Designing a minibinder against a Zixibacteria acylphosphatase

The site on this acylphosphatase, from the unclassified candidate division Zixibacteria, poses a problem of mixed chemistry. A helix presents aromatic and aliphatic side chains between arginines, the neighboring loops expose backbone polar groups, and a segment near the C-terminus places acidic and basic residues close together. A binder must cover the nonpolar surface while accommodating the polar groups around it. All structures and effects described here are computed, and none rests on a binding measurement.

Target sequence: MSIVGAVINVRGVVQGVGYRFWCLRRASALPIGGYVANLYDGSVEVAVEGDRGVVESFIKELKVGPSYASVTDVRVNWYDRLKGYKDFRIENKD

Starting binder sequence: EEIKKVPLKDLIFLAIFEDENGKLKHVVFEKDGKYYHFSFKKFELKELTEDDVRELYSYVPEYSGLEEKIAKYKKDLKSPKFLEKVKKALQ

Folding the sequences together gives this model.
């Protein structure tokens, strides 16, 4: 079992289109923790920790998003020092 | 398209989120014109911001299965423990 962490920046038409709640729904059904937040630059930031296979699958879903979103770029930054997220939440960073 | 809302007691539910084992995890509901997110894991209420509410309305038309999930969790959502926690938090 390999627990990994990543911070993902999602760009495109991704704010105000249900992305954060869609993300919460997808993440809630997976054994992962983290958050999703809108950033001031119009992008969405996602943090995720869990099994590598599950996290990689979740990232693939982030590249699609909900039907009203138009995801144009997804940048993944893996990290080693796990935060230990116990739940997946919507966060406010603005 | 019309946003599906499900009233139960004095709350109007908009979304239910389940964990990986198909158990109740979070709910989103309206009360007295305000919107809230409740975590059953932390047993805590959080009022949604205006940005959250706008995005919630963008999400809700895509969301399905709400009536079935409300019925599935009806006892939890009508429980005195949950309702008293909500009532106390809104005081």
């Amino acid at each position: 079992m390999s627990i990994v962490g990543a911070v993902i920046n999602v760009r495109g038409v991704v704010q105000g289109v249900g992305y954060r709640f869609w993300c919460l729904r997808r993440a809630s059904a997976l054994p992962i923790g983290g958050y999703v937040a809108n950033l001031y630059d119009g992008s969405v930031e996602v943090a995720v920790e869990g099994d590598r296979g599950v996290v990689e699958s979740f990232i693939k879903e982030l590249k699609v998003g909900p039907s009203y979103a138009s995801v144009t770029d997804v940048r993944v930054n893996w990290y080693d020092r796990l935060k230990g997220y116990k739940d997946f939440r919507i966060e406010n960073k603005d | 398209e019309e946003i599906k809302k499900v009233p139960l007691k004095d709350l109007i539910f908009l979304a239910i989120f389940e964990d990986e084992n198909g158990k109740l995890k979070h709910v989103v509901f309206e009360k007295d014109g305000k919107y809230y997110h409740f975590s059953f894991k932390k047993f805590e209420l959080k009022e949604l911001t205006e940005d959250d509410v706008r995005e919630l309305y963008s999400y809700v038309p895509e969301y399905s299965g709400l009536e079935e999930k409300i019925a599935k969790y009806k006892k939890d959502l009508k429980s005195p423990k949950f309702l008293e926690k909500v009532k106390k938090a809104l005081q």

In the 91-residue starting design, the binder's first helix lies against target G16 to W22, while its strands and loops reach target L24 to P31 and K86 to R89. Each mutant is built from, and compared with, the current lead, which is initially this design. All substitutions are in the binder.

Mutant 1. E62→Q is expected to give a stronger binder. E62, in the first helix, only grazes target P66 and S67. Q62 hydrogen-bonds to the backbone of target V17, S67 and Y68, makes a further bond to S67 and rests against Y68. An amide can donate hydrogen bonds as well as accept them, which probably suits these loops better than a carboxylate does. Elsewhere, binder H26 and H37 reach target L24 and binder D52 bonds to target N92, while binder Y59 leaves target R25. This mutant becomes the current lead.

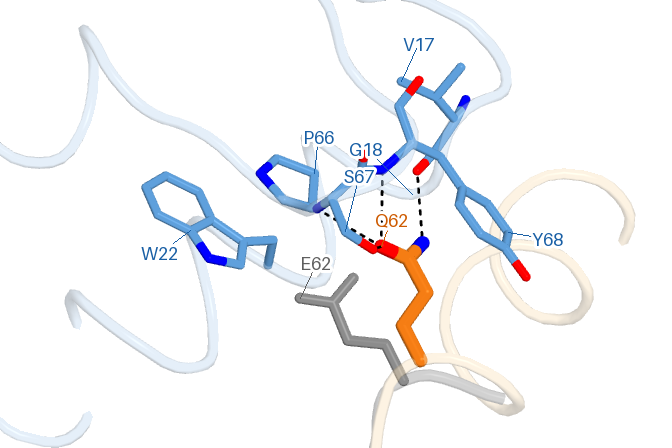
E62→Q near target V17, P66, S67 and Y68, with the old side chain in gray, the new one in orange and target residues in blue. Here and below, any dashes link polar atoms that lie close in one sampled model; some don't hold up in repeat predictions, and the text doesn't count them.

Mutant 2. H26→K, K41→E and L56→V together rank far worse. The calculation cannot place this binder reliably, so only the former contacts can be described. H26, in the third strand, touches target L24, and helical L56 touches target F21. Loop residue K41 lies against target K86 and D87 and bonds to the K86 backbone. A glutamate there might be repelled by D87, and valine might fall short of F21, but the effects cannot be separated. None is retained.

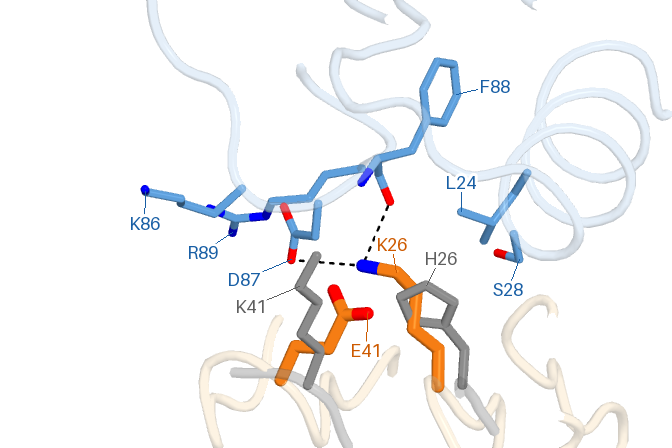
H26→K and K41→E, with target L24, S28, K86, D87 and R89.

Mutant 3. With D52→I, predicted binding is greatly reduced, and no dependable binding mode emerges. In the current lead, D52 projects from the first helix to form a salt bridge with target R20 and a hydrogen bond with target N92. Isoleucine can make neither, which is the likely cause. The aspartate stays.

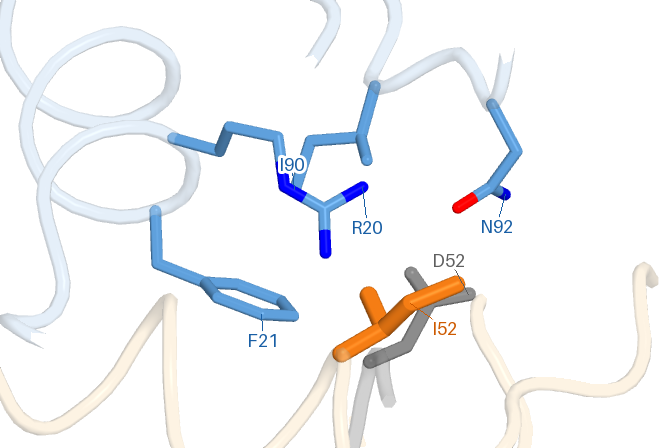
D52→I laid onto the earlier design's pose, beside target R20, F21, I90 and N92.

Mutant 4. E55→Q is strongly disfavored by the calculation, which again leaves the binder's position uncertain. E55, in the first helix, contacts target G18, R20 and F21, bonds to the backbone of Y19 and R20, and pairs with the R20 charge. Backbone NH groups at the start of a helix, as in this part of the target, are a classic site for an anion. Glutamine is nearly the same size but neutral, so the result suggests that the charge matters. E55 is kept.

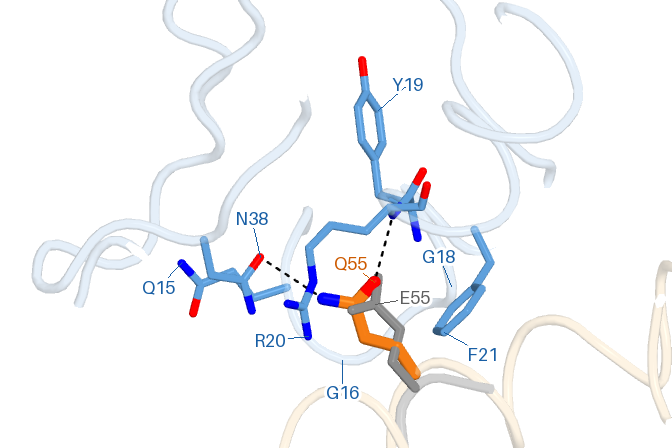
E55→Q, with target G18, Y19, R20 and F21.

Mutant 5. The pair E20→V and Y59→S is expected to be a much weaker binder, and its complex is too uncertain to interpret. In the current lead, loop residue E20 lies along target A29, L30 and P31, and helical Y59 covers target F21 and W22. Serine would leave those aromatic rings less covered, and valine has less reach than glutamate. Either change could be responsible, and both are discarded.

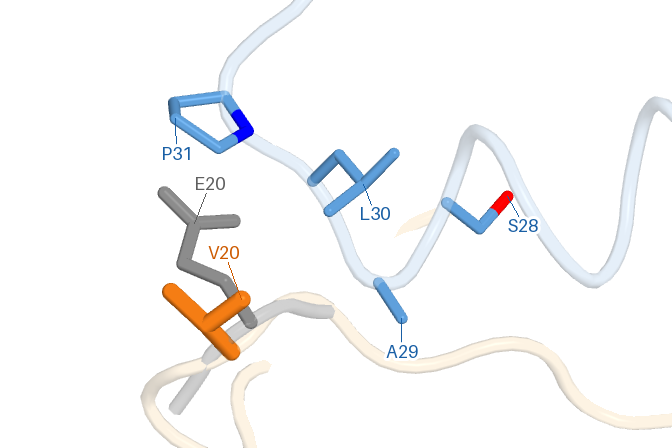
E20→V, with target S28, A29, L30 and P31.

Mutant 6. Combining I16→V with K25→R improves predicted binding. In the second strand, I16 has no persistent contact, and V16 only brushes target R25. In the third strand, the new arginine preserves the lysine's contact and backbone hydrogen bond with target S28 and adds a salt bridge to target D87. The longer reach of arginine is a plausible source of the gain, although valine may contribute. Both substitutions pass into the current lead.

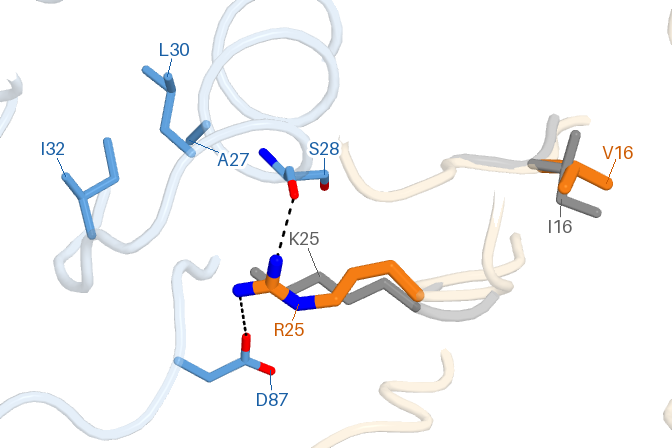
K25→R and I16→V, with target A27, S28, L30 and D87.

Mutant 7. Y59→F ranks far better. The ring still covers target F21 and W22 and now also meets target G18. Binder L48 gains contact with target F21, and the backbone of binder E18 bonds to target S28. The tyrosine hydroxyl had no hydrogen-bond partner on the target, so removing it may avoid the cost of burying a polar group and let the ring sit closer. F59 is carried forward.

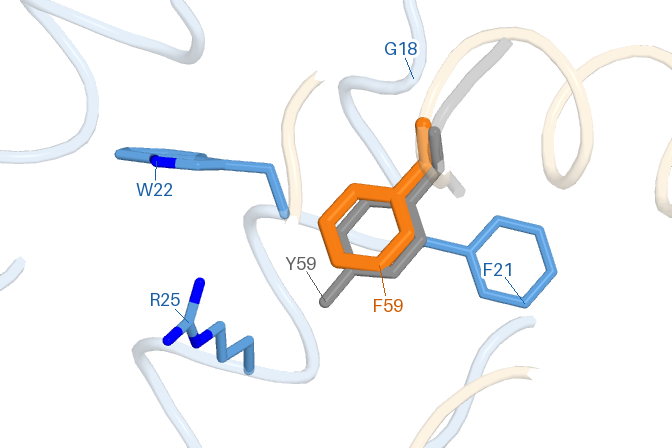
Y59→F, with target G18, F21, W22 and R25.

Mutant 8. The calculation disfavors the combination of H37→F, K42→H and K46→Y. F37, in the fourth strand, touches target L24 just as histidine does. In the adjoining loop, H42 removes a positive charge near target R89, keeps contact with D87 and bonds to the K86 backbone. In the fifth strand, Y46 rests on target R89 but gives up the lysine's bond to the I90 backbone. Binder H26 gains a bond to target S28 as binder E18 loses one. These mixed changes do not identify a cause, and the current lead stands.

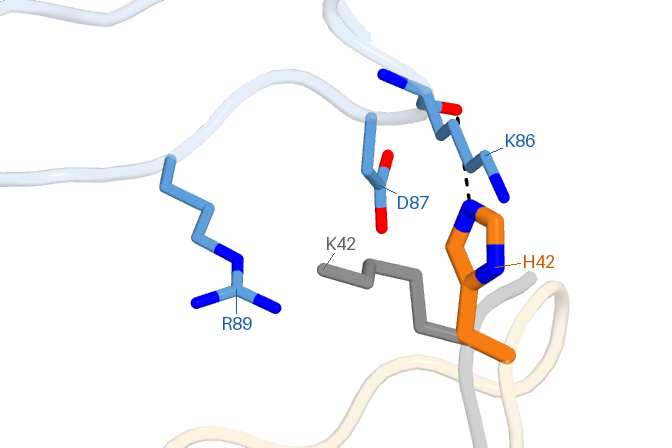
K42→H, with target K86, D87 and R89.

Mutant 9. D52→I, now made in the lead that carries F59, again ranks far worse. This time the complex can be examined: I52 contacts target F21 and I90, but its position no longer supplies a salt bridge to target R20. Binder D51 pairs with R20 instead, while binder L48 leaves target F21 and binder E20 leaves target L30. Neither the new nonpolar contact nor the replacement ion pair appears to compensate, so D52 remains.

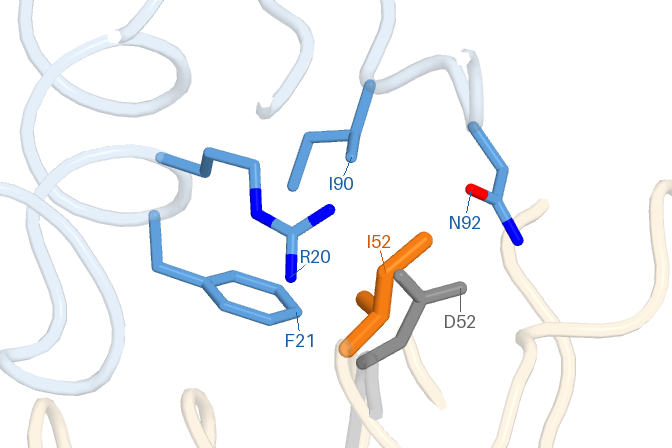
D52→I, with target R20, F21, I90 and N92.

Mutant 10. Predicted binding falls sharply with F17→L and L56→F. L17, in the second strand, keeps the contacts with target L24 and R25 and adds S28, while F56 meets target F21 as leucine does. Binder R25 and H26 gain hydrogen bonds, but binder F59 loses target G18, Q62 loses the target V17 backbone, and K41 loses the target K86 backbone. A bulkier residue 56 may displace the helix, or a smaller residue 17 may fill its site less well. Neither is adopted.

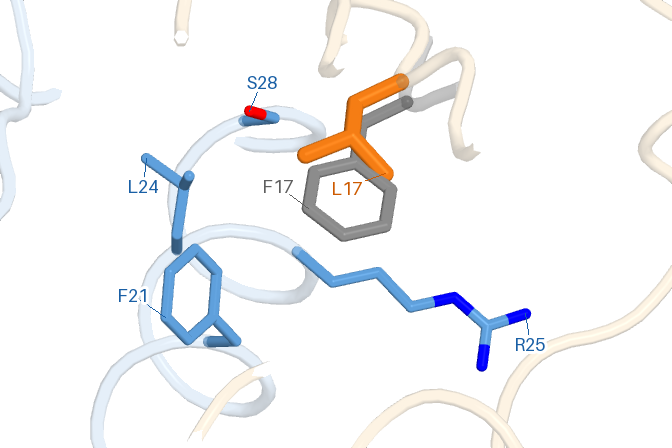
F17→L, with target F21, L24, R25 and S28.

Mutant 11. K42→S with D51→S is favored by the calculation. Serine at loop position 42 removes the lysine's positive charge from the vicinity of target R89 and hydrogen-bonds to target D87. In the first helix, D51 has only marginal contact with target R20, and S51 is similarly peripheral to R20 and D94. The contacts point to position 42 as the likelier contributor, though it is not tested alone. The current lead now includes both serines.

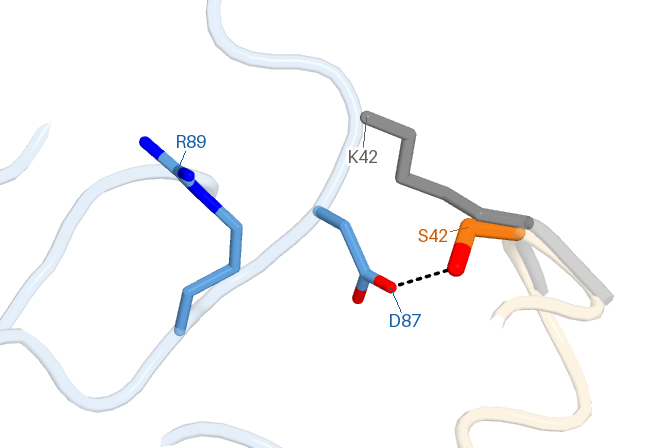
K42→S, with target D87 and R89.

Mutant 12. E55→D leaves predicted binding essentially unchanged. The shorter side chain keeps the salt bridge with target R20 and the contacts with G18 and F21, and its backbone hydrogen bonds extend from target V17 through R20. Together with mutant 4, this suggests that the site needs a carboxylate but tolerates either length. With no clear advantage to aspartate, the current lead keeps E55.

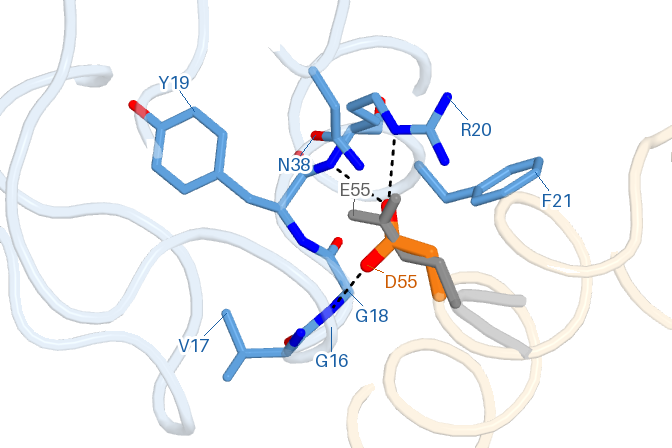
E55→D, with target V17, G18, Y19, R20 and F21.

Mutant 13. The reversion F59→Y is expected to give a weaker binder. Tyrosine still covers target F21 and W22 but loses G18, and nearby binder Q62 loses its bonds to the backbone of target S67 and Y68. This agrees with mutant 7 and suggests that the hydroxyl disturbs the fit of this end of the helix. Phenylalanine is retained.

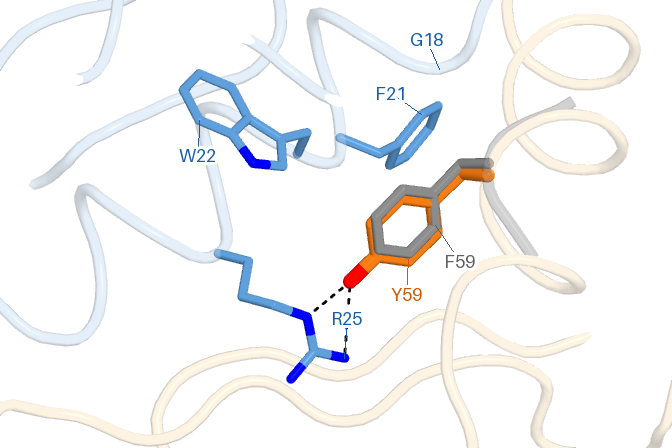
F59→Y, with target G18, F21, W22 and R25.

Mutant 14. D52→I paired with S58→V is heavily disfavored. I52 again trades the polar links to target R20 and N92 for contact with F21 and I90. Farther along the helix, V58 touches target V17, G18 and Y68 but cannot reproduce the serine's hydrogen bond to the G16 backbone. Since D52→I alone is strongly disfavored in earlier leads, it could account for the result, leaving the effect of valine unresolved. Both are dropped.

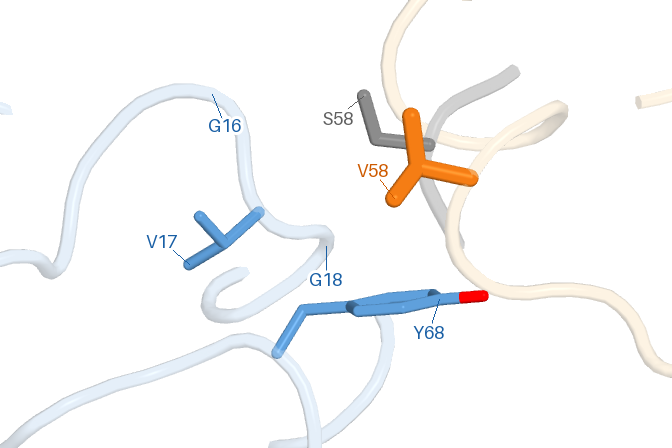
S58→V, with target G16, V17, G18 and Y68.

Mutant 15. The set D10→G, H37→L and E55→D ranks better. Loop position 10 has no lasting target contact with either residue. H37 only skims target L24, whereas L37 fits against both L24 and I90. D55 bonds to the target backbone from G18 through F21 and still touches R20, although without the salt bridge. Binder K46 exchanges its backbone bond to target I90 for nonpolar contact, and binder K41 loses its bond to target K86. Because E55→D alone makes little difference, the nonpolar fit of L37 is a reasonable explanation, but an indirect effect of G10 or a joint effect remains possible. All three enter the current lead.

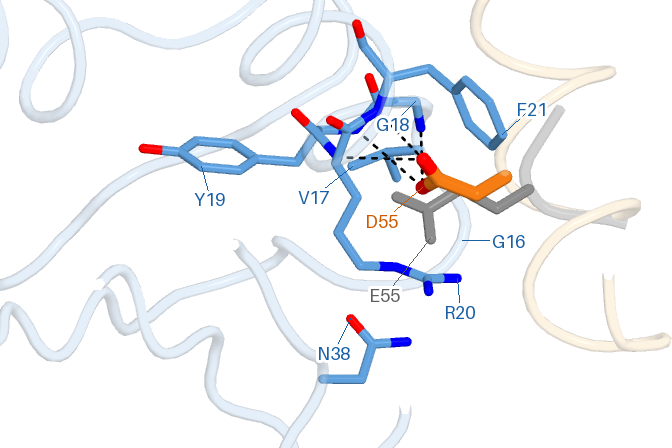
E55→D, with target G18, Y19, R20 and F21.

Mutant 16. With S42→D and L56→M, predicted binding is reduced. D42 forms a salt bridge with target R89, but binder E44 loses its own bridge to that arginine, and the serine's hydrogen bond to target D87 gives way to an approach of like charges. M56 still touches target F21, while binder F59 loses target G18 and Q62 loses the target S67 backbone. Charge repulsion, a shifted helix or both may be involved. The current lead is unchanged.

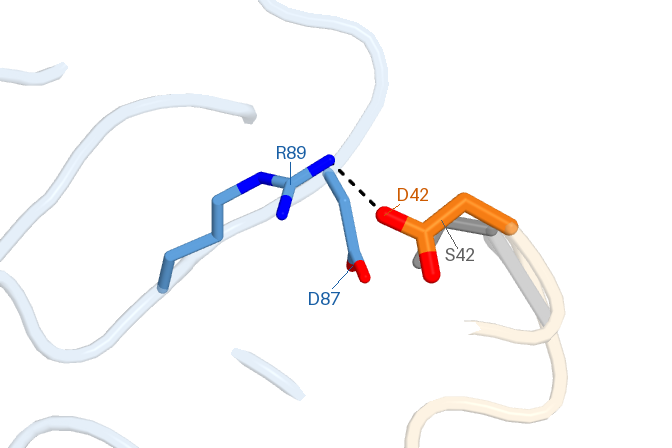
S42→D, with target D87 and R89.

The best design overall is mutant 15, which carries D10→G, I16→V, K25→R, H37→L, K42→S, D51→S, E55→D, Y59→F and E62→Q. It ranks far better than the starting design, and its interface is predicted with confidence.

Final binder sequence: EEIKKVPLKGLIFLAVFEDENGKLRHVVFEKDGKYYLFSFKSFELKELTESDVRDLYSFVPQYSGLEEKIAKYKKDLKSPKFLEKVKKALQ

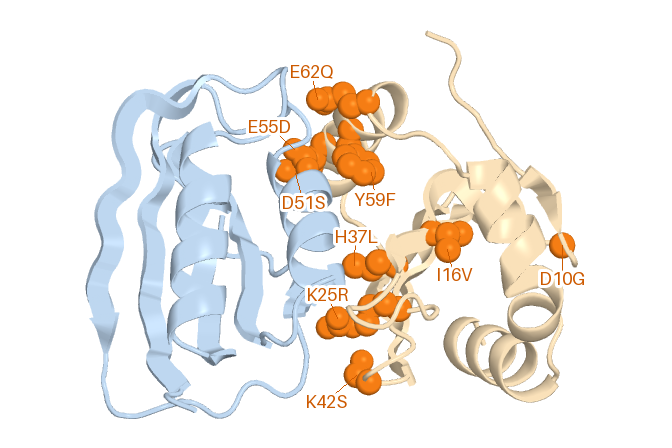
The final complex, with the target in pale blue, the binder in pale orange and side chains that differ from the start as orange spheres.

The predictions favor a binder whose first helix combines acidic anchors with a nonpolar face. Position 55 needs a carboxylate, from aspartate or glutamate, at the backbone leading into the target's R20 helix, and position 52 favors aspartate beside target R20 and N92. Phenylalanine at 59 covers target G18, F21 and W22, with binder L56 and L48 also on F21. Glutamine at 62 supplies an amide for the target's V17 and S67 loops.

Support for the strand and loop positions is less direct, because those substitutions come in groups. The favored designs have F17 against target L24 and R25, L37 against target L24 and I90, arginine at 25 paired with target D87, and a small neutral hydrogen-bond donor at 42. The calculations argue against neutralizing position 55, replacing D52 with a nonpolar residue or restoring the hydroxyl at 59. More tentatively, they disfavor either charge at 42, between target D87 and R89, and replacement of L56.